The target is subunit IIB of a PTS system transporter, or possibly one domain of it. The binding site spans helices, a strand and nearby loops, mixing acidic side chains with hydrophobic ones.

Target sequence: MNKKIVAVCESERSLNSLKMAANDLGFDLVYEIQENDNIKNELSIYDIEDASIVLFVTSDSIESIEKIDRFIDREFYEVDPKYIIEDAKSIVSEILIDLN

Starting antibody Fv: VH: QVQLVQSGAEVKKPGASVKVSCKGSGYDIRYAINHWVRQAPGQRLEWIGEIKARDGDAKYNQKFKGRVTLTVDISASTAYMELSSLRSEDTAVYYCARAFSFLIYPPSEIWGQGTLVTVSS VL: DVVMTQSPLSLPVTPGEPASISCRSSQSLLDSDGYIFLNWYLQKPGQSPQLLIYGVFRRASGVPDRFSGSGSGTDFTLKISRVEAEDVGVYYCMQSLQYPRTFGQGTKVEIK

Folding the sequences together gives this model.
């Protein structure tokens, strides 16, 4: 029943905004943070394969994401972190509508 | 369902103006960027301009310098394109399209059905 | 304005065979953050344009995997691995790095 969203965030600030949206909208969120070419809380291949959608919340193109080959067969959205920080709930709501 | 529905075909004389509407449904227009593109008979697609619904910030193709105005009525979920001082070479099908401002790329870009504007004397 | 040049302008194809369309831009479409702003559209007869490929190689939602995009800088290619009858129409490349956004001339794909 719940959608599972997998996120690669560039910052704790972006991630915290998504966590609040997950609570408000009732979706499952699994995540990692990539800062300065380091991965925190690295996503497993099982988490990625089980996701309804992948969100890249990063300022740089996905070509610069560490271990990007984990996502080779996944549909994804590249979301400007500025908008997530401002109002993750509204943005994720529009994405979930778009997926249907 | 997400869709864009444009106003009907128009026949105009040279020197007149036309205003084409593009009504969106099934999404939050506040995050929309509405693009306008036209296609004259047998010609390539030509970008006219875009407007961000949230703040009304518009960008225009300078080819249309001063003849085009883009607006959005957020409460009606409708974007408008007005083209003034019409010439016969403005005869074209006019399309609206919507992208989201929060996406770096538009994986979900939707287009209206097109509006034929015919300019003849 | 950035000039987009497509080749060929007319492409008769046999169903089941591959097809390839070239697009060249008059300047690089790469931005400082590593994004490349090149899209491909299909306009089927009597229809509105539809997005096929965005950001060079990313397939739009619902687009079959027989469509693929490649390229870099100024040279881009759209490939259809196995053409089907429903793939007929005019294909356009478009750049969105610089204003005004500009389209190629179009490539008309027809069944021969």
């Amino acid at each position: 029943m719940n959608k599972k969203i997998v996120a690669v965030c560039e910052s704790e600030r972006s991630l915290n905004s998504l966590k609040m949206a997950a609570n408000d909208l009732g979706f499952d969120l699994v995540y990692e943070i990539q800062e300065n070419d380091n991965i925190k809380n690295e996503l497993s291949i099982y988490d990625i394969e089980d996701a309804s959608i992948v969100l890249f919340v990063t300022s740089d193109s996905i070509e610069s994401i560490e271990k990007i080959d984990r996502f080779i067969d996944r549909e994804f959205y590249e979301v400007d972190p500025k908008y997530i920080i401002e109002d993750a709930k509204s943005i994720v709501s529009e994405i979930l509508i778009d997926l249907n | 369902q997400v869709q864009l529905v444009q106003s009907g075909a128009e026949v105009k004389k040279p020197g007149a103006s036309v205003k084409v509407s593009c009504k969106g449904s099934g999404y939050d227009i506040r995050y929309a960027i509405n693009h306008w593109v036209r296609q004259a008979p047998g010609q390539r697609l030509e970008w006219i301009g875009e407007i961000k619904a949230r703040d009304g910030d518009a960008k225009y193709n300078q080819k249309f310098k001063g003849r085009v105005t883009l607006t959005v009525d957020i409460s009606a979920s409708t974007a408008y394109m007005e083209l003034s001082s019409l010439r016969s070479e403005d005869t074209a099908v006019y399309y609206c399209a919507r992208a989201f401002s929060f996406l770096i790329y538009p994986p979900s870009e939707i287009w209206g059905q097109g509006t034929l504007v015919t300019v003849s004397s | 304005d950035v000039v987009m040049t497509q080749s060929p302008l007319s492409l008769p194809v046999t169903p089941g065979e591959p097809a390839s369309i070239s697009c060249r831009s008059s300047q690089s479409l790469l931005d400082s953050d590593g994004y490349i702003f090149l899209n491909w559209y299909l306009q089927k007869p009597g229809q509105s344009p539809q997005l096929l490929i965005y950001g060079v190689f990313r397939r739009a939602s619902g687009v079959p995997d027989r469509f693929s995009g490649s390229g870099s800088g100024t040279d881009f290619t759209l490939k259809i691995s196995r053409v089907e009858a429903e793939d007929v129409g005019v294909y356009y490349c478009m750049q969105s790095l610089q204003y005004p956004r500009t389209f190629g001339q179009g490539t008309k794909v027809e069944i021969k």

HC and LC mark the binder's heavy and light chains, each numbered sequentially rather than by an antibody scheme. All structures and binding outcomes here are computed, not measured. Each mutant is made from, and compared with, the parent sequence, meaning the best design so far.

Problem: What happens with HC Y27S in CDR-H1 and HC F102L in CDR-H3?

Solution: The mutant greatly underperforms in silico, with no reliable binding pose. HC F102 packs against target Y83, I91, E94 and I95, whereas HC Y27 only grazes target E94. Leucine may cover that largely hydrophobic patch poorly, though neither mutation is tested alone.

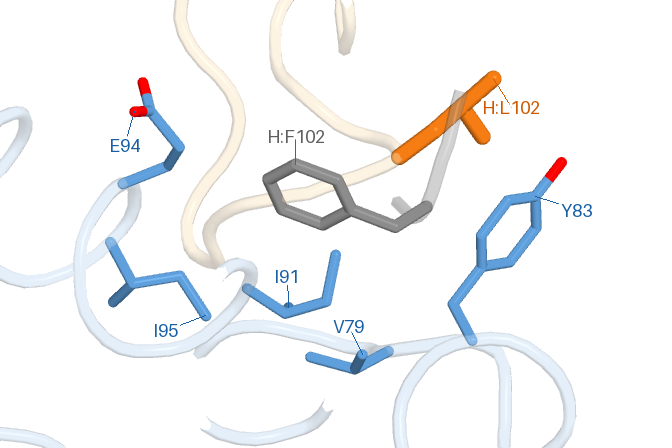
HC F102L overlaid on the parent pose, with the old side chain gray, the new one orange, and target Y83, I91 and I95 blue. These views use one predicted model apiece and draw its polar contacts as dashes; the text follows the consensus of the predictions, so the two can differ.

Problem: How do two arginines fare, HC Y31R in CDR-H1 and LC D33R in CDR-L1?

Solution: Predicted affinity decreases sharply, and the binder cannot be placed confidently. In the parent sequence, HC Y31 rests on target Y83, S90 and I91, while LC D33 makes a backbone hydrogen bond with target S61 near acidic D60. Losing the ring may outweigh any relief of charge repulsion.

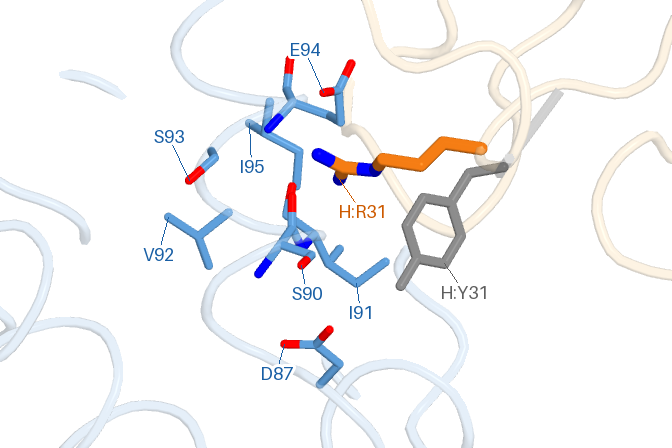
HC Y31R overlaid on the parent pose near target D87, S90 and I91.

Problem: What about HC Y31I with HC S101M in CDR-H3?

Solution: The pair is predicted to be highly deleterious and yields no dependable complex. HC S101 only brushes target Y83, so it has little contact to lose. Branched isoleucine may substitute poorly for flat tyrosine, or methionine may fit badly.

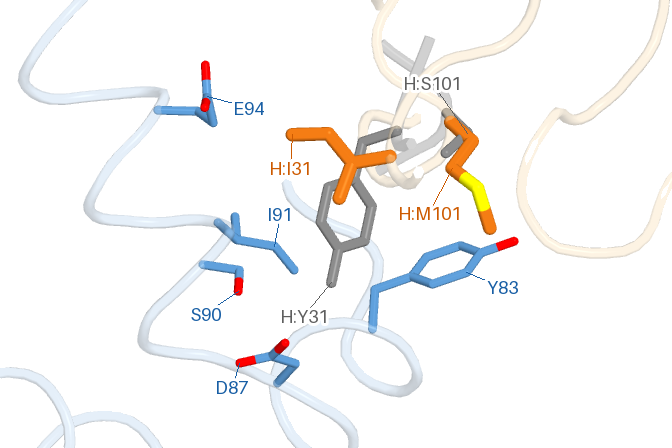
HC Y31I and HC S101M beside target Y83, S90 and I91.

Problem: How does HC Y31H perform with HC R54W in CDR-H2?

Solution: The modelled interaction gets much weaker, and its geometry is uncertain. Histidine offers a smaller, more polar ring than tyrosine, and tryptophan cannot reproduce the salt bridge between HC R54 and target E86. Either could matter.

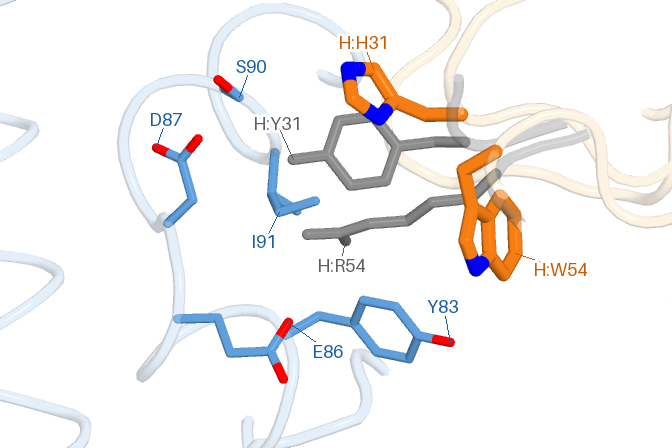
HC Y31H and HC R54W overlaid on the parent pose near target Y83, E86 and I91.

Problem: What follows from HC Y31L plus HC S108R in CDR-H3?

Solution: Predicted affinity falls steeply, with no trustworthy pose. The mutations remove the tyrosine ring and a serine that hydrogen bonds to target D98. The results for arginine, isoleucine, histidine and leucine suggest that tyrosine suits HC position 31, although each came with a second mutation.

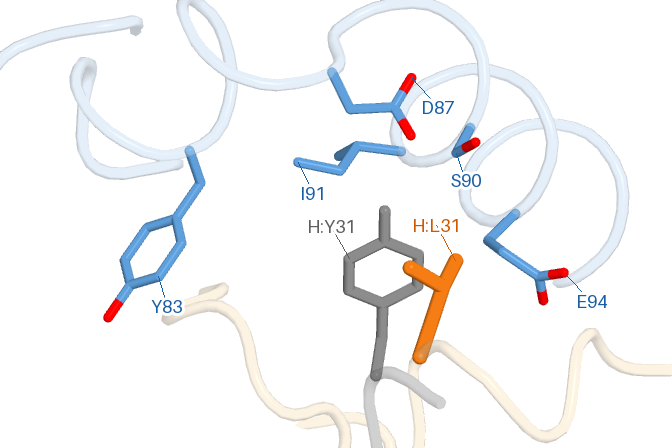
HC Y31L beside target Y83, S90 and I91.

Problem: What do HC F102R and HC S108T do together?

Solution: They underperform severely in silico, leaving the binding mode unresolved. Threonine retains a hydroxyl that might reach target D98, but arginine brings charge to the patch around target I91 and I95, plausibly the greater disruption.

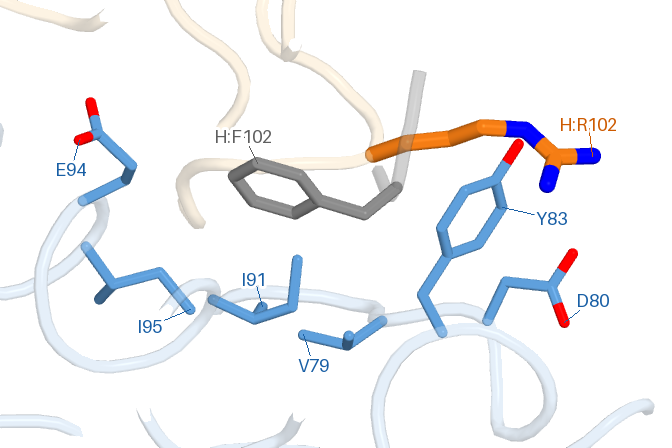
HC F102R overlaid on the parent pose near target Y83, I91 and I95.

Problem: What is the effect of HC E109R in CDR-H3 with LC F37K in CDR-L1?

Solution: Predicted affinity increases, and this mutant becomes the parent sequence. HC E109 has no stable target contact, whereas arginine forms a salt bridge with target D98. LC position 37 makes no steady contact either way, so charge complementarity at HC 109 is the likelier explanation.

The surrounding interface also shifts. Target D98 gains a salt bridge from HC R98 and packing from HC F100, but loses its hydrogen bond with HC S108. LC Y35 gains a hydrogen bond to target E78, while HC Y105 and HC P107 stop packing against target E78 and Y77, respectively.

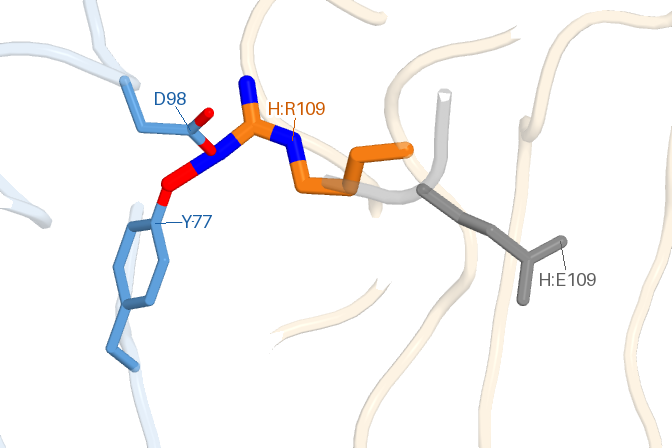
HC E109R beside target Y77 and D98.

Problem: How does HC F102K fare with LC F57A in CDR-L2?

Solution: The combination is predicted to be strongly deleterious, and no convincing pose emerges. Lysine replaces the ring covering target I91 and I95, while alanine removes the ring lying against target E63. With the leucine and arginine results, this suggests a preference for phenylalanine at HC 102.

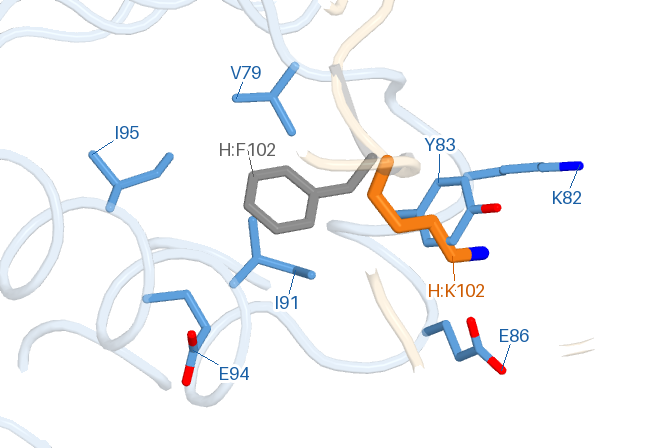
HC F102K overlaid on the parent pose near target Y83, I91 and I95.

Problem: What about HC S101H with LC R58N in CDR-L2?

Solution: The modelled interaction gets weaker. Histidine gains packing against target Y83, but asparagine loses arginine's salt bridges to target E63 and E78 and its packing against I62 and E78, keeping only F76. HC D28 also stops packing against target E94. Losing a long cation between two acids probably outweighs the gain.

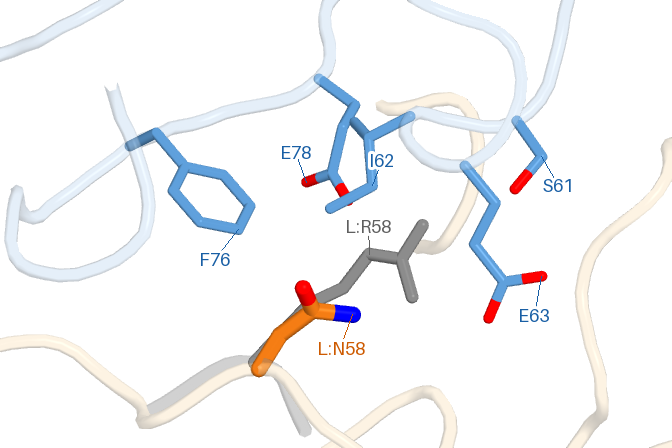
LC R58N beside target I62, E63, F76 and E78.

Problem: What results from HC R98H and HC S101L, both in CDR-H3?

Solution: The mutant outperforms the parent sequence in silico, and both mutations carry forward. Histidine gives up the salt bridge to target D98, while leucine turns serine's glancing contact with target Y83 into real packing. That added hydrophobic contact may explain the gain, with HC R109 still available to pair with target D98.

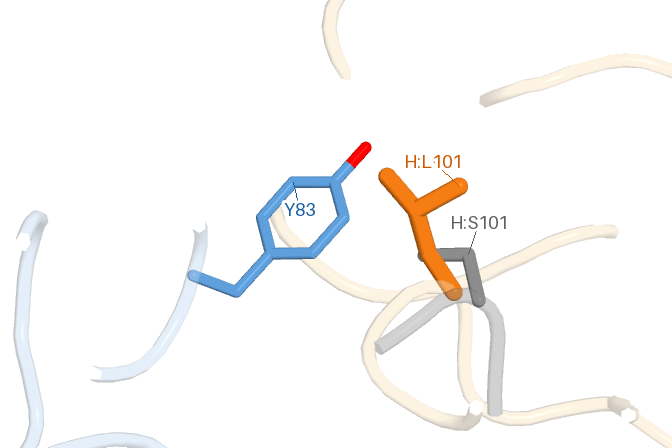
HC S101L beside target Y83.

Problem: How does HC Y27S fare alongside HC F100I in CDR-H3?

Solution: Predicted affinity decreases greatly. Isoleucine scarcely reaches target D98, against which phenylalanine packs, although LC R58 gains packing with target I62. HC position 27 only skims target E94 before and after. These contacts do not fully explain so large a drop; either ring might also support its loop's shape.

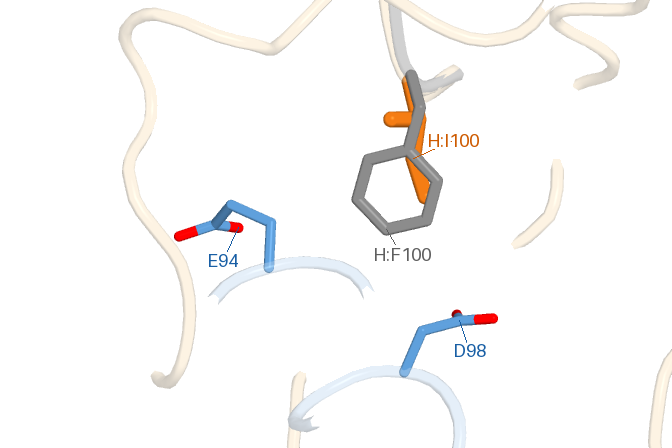
HC F100I beside target E94 and D98.

Problem: What happens with LC D33N and LC Y35H, both in CDR-L1?

Solution: The pair is predicted to be beneficial and joins the parent sequence. LC D33 has no steady contact by this stage, whereas asparagine restores the backbone hydrogen bond with target S61. Histidine still packs against target S61 but exchanges tyrosine's contacts with target E78 for a hydrogen bond to the target S59 backbone. HC F102 and HC Y105 gain packing with target V79 and E78, respectively. Less negative charge and a smaller ring may help the loop settle on this acidic surface.

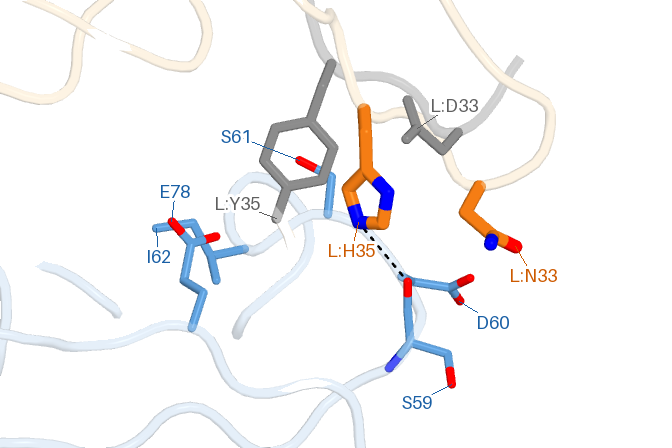
LC D33N and LC Y35H beside target S59, D60, S61 and E78.

Problem: What do HC D28T in CDR-H1 and the framework mutation LC Y54N produce?

Solution: The mutant underperforms in silico. Threonine keeps aspartate's backbone hydrogen bond and packing with target E94, removes the like-charge pairing and adds a hydrogen bond. HC Y31 gains a hydrogen bond to target E86, and HC F100 gains packing with target E94. LC Y54N loses only a faint contact with target F76, so the contacts leave this result unexplained.

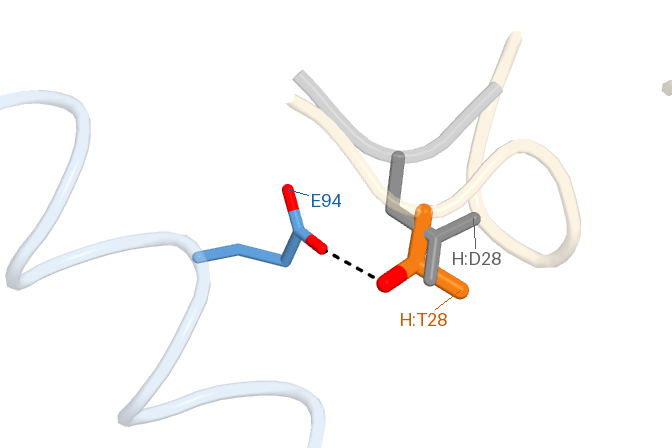
HC D28T beside target E94.

Problem: What is the effect of HC R54V with HC R109E?

Solution: The modelled interaction gets far weaker, with no reliable placement. The two arginines form salt bridges with target E86 and D98, respectively. Valine cannot pair with an acid and glutamate may repel one, so lost charge complementarity is a likely cause.

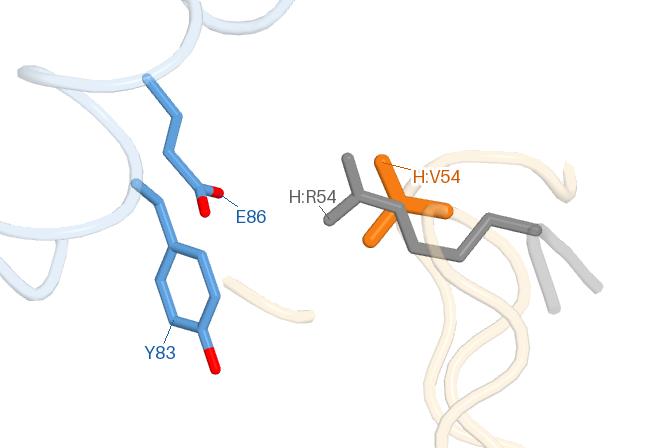
HC R54V beside target Y83 and E86.

Problem: How do HC F100N and LC F57S perform?

Solution: Predicted affinity drops substantially, and the pose is uncertain. HC F100 lies against target D98, while LC F57 now only grazes target E63. Small polar replacements may sacrifice packing or loop support. Both positions also appear in earlier underperforming pairs, so neither can be singled out.

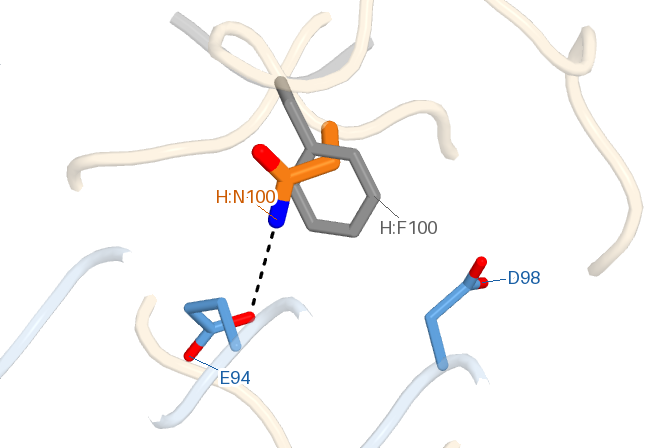
HC F100N beside target E94 and D98.

The best design carries HC R98H, S101L and E109R with LC D33N, Y35H and F37K. It far outperforms the starting design in silico, and its interface is predicted with confidence.

Final sequence: VH: QVQLVQSGAEVKKPGASVKVSCKGSGYDIRYAINHWVRQAPGQRLEWIGEIKARDGDAKYNQKFKGRVTLTVDISASTAYMELSSLRSEDTAVYYCAHAFLFLIYPPSRIWGQGTLVTVSS VL: DVVMTQSPLSLPVTPGEPASISCRSSQSLLDSNGHIKLNWYLQKPGQSPQLLIYGVFRRASGVPDRFSGSGSGTDFTLKISRVEAEDVGVYYCMQSLQYPRTFGQGTKVEIK

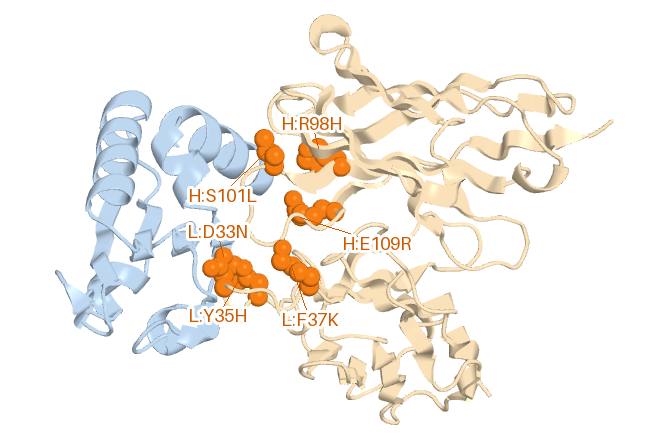
The final complex, with the target pale blue, the binder pale orange, and side chains that differ from the start as orange spheres.

The predictions favor a hydrophobic CDR-H3 whose backbone, at HC F102 and I104, hydrogen bonds with that of target D80 and E78. Aromatic HC F102 and Y31 cover the patch around target I91, HC L101 and L103 meet target Y83 and Y77, and the HC F100 ring lies against target D98.

Around this core, they favor arginines facing acids: HC R54 with target E86, HC R109 with target D98, and LC R58 with target E78. Polar LC N33 and H35 suit the target loop from S59 to S61.

Because every mutation comes paired, these preferences remain inferences. The predictions argue against replacing the central aromatic rings with aliphatic, polar or charged side chains, removing those three arginines, or assuming that a residue with little target contact, such as HC Y27, is free to change.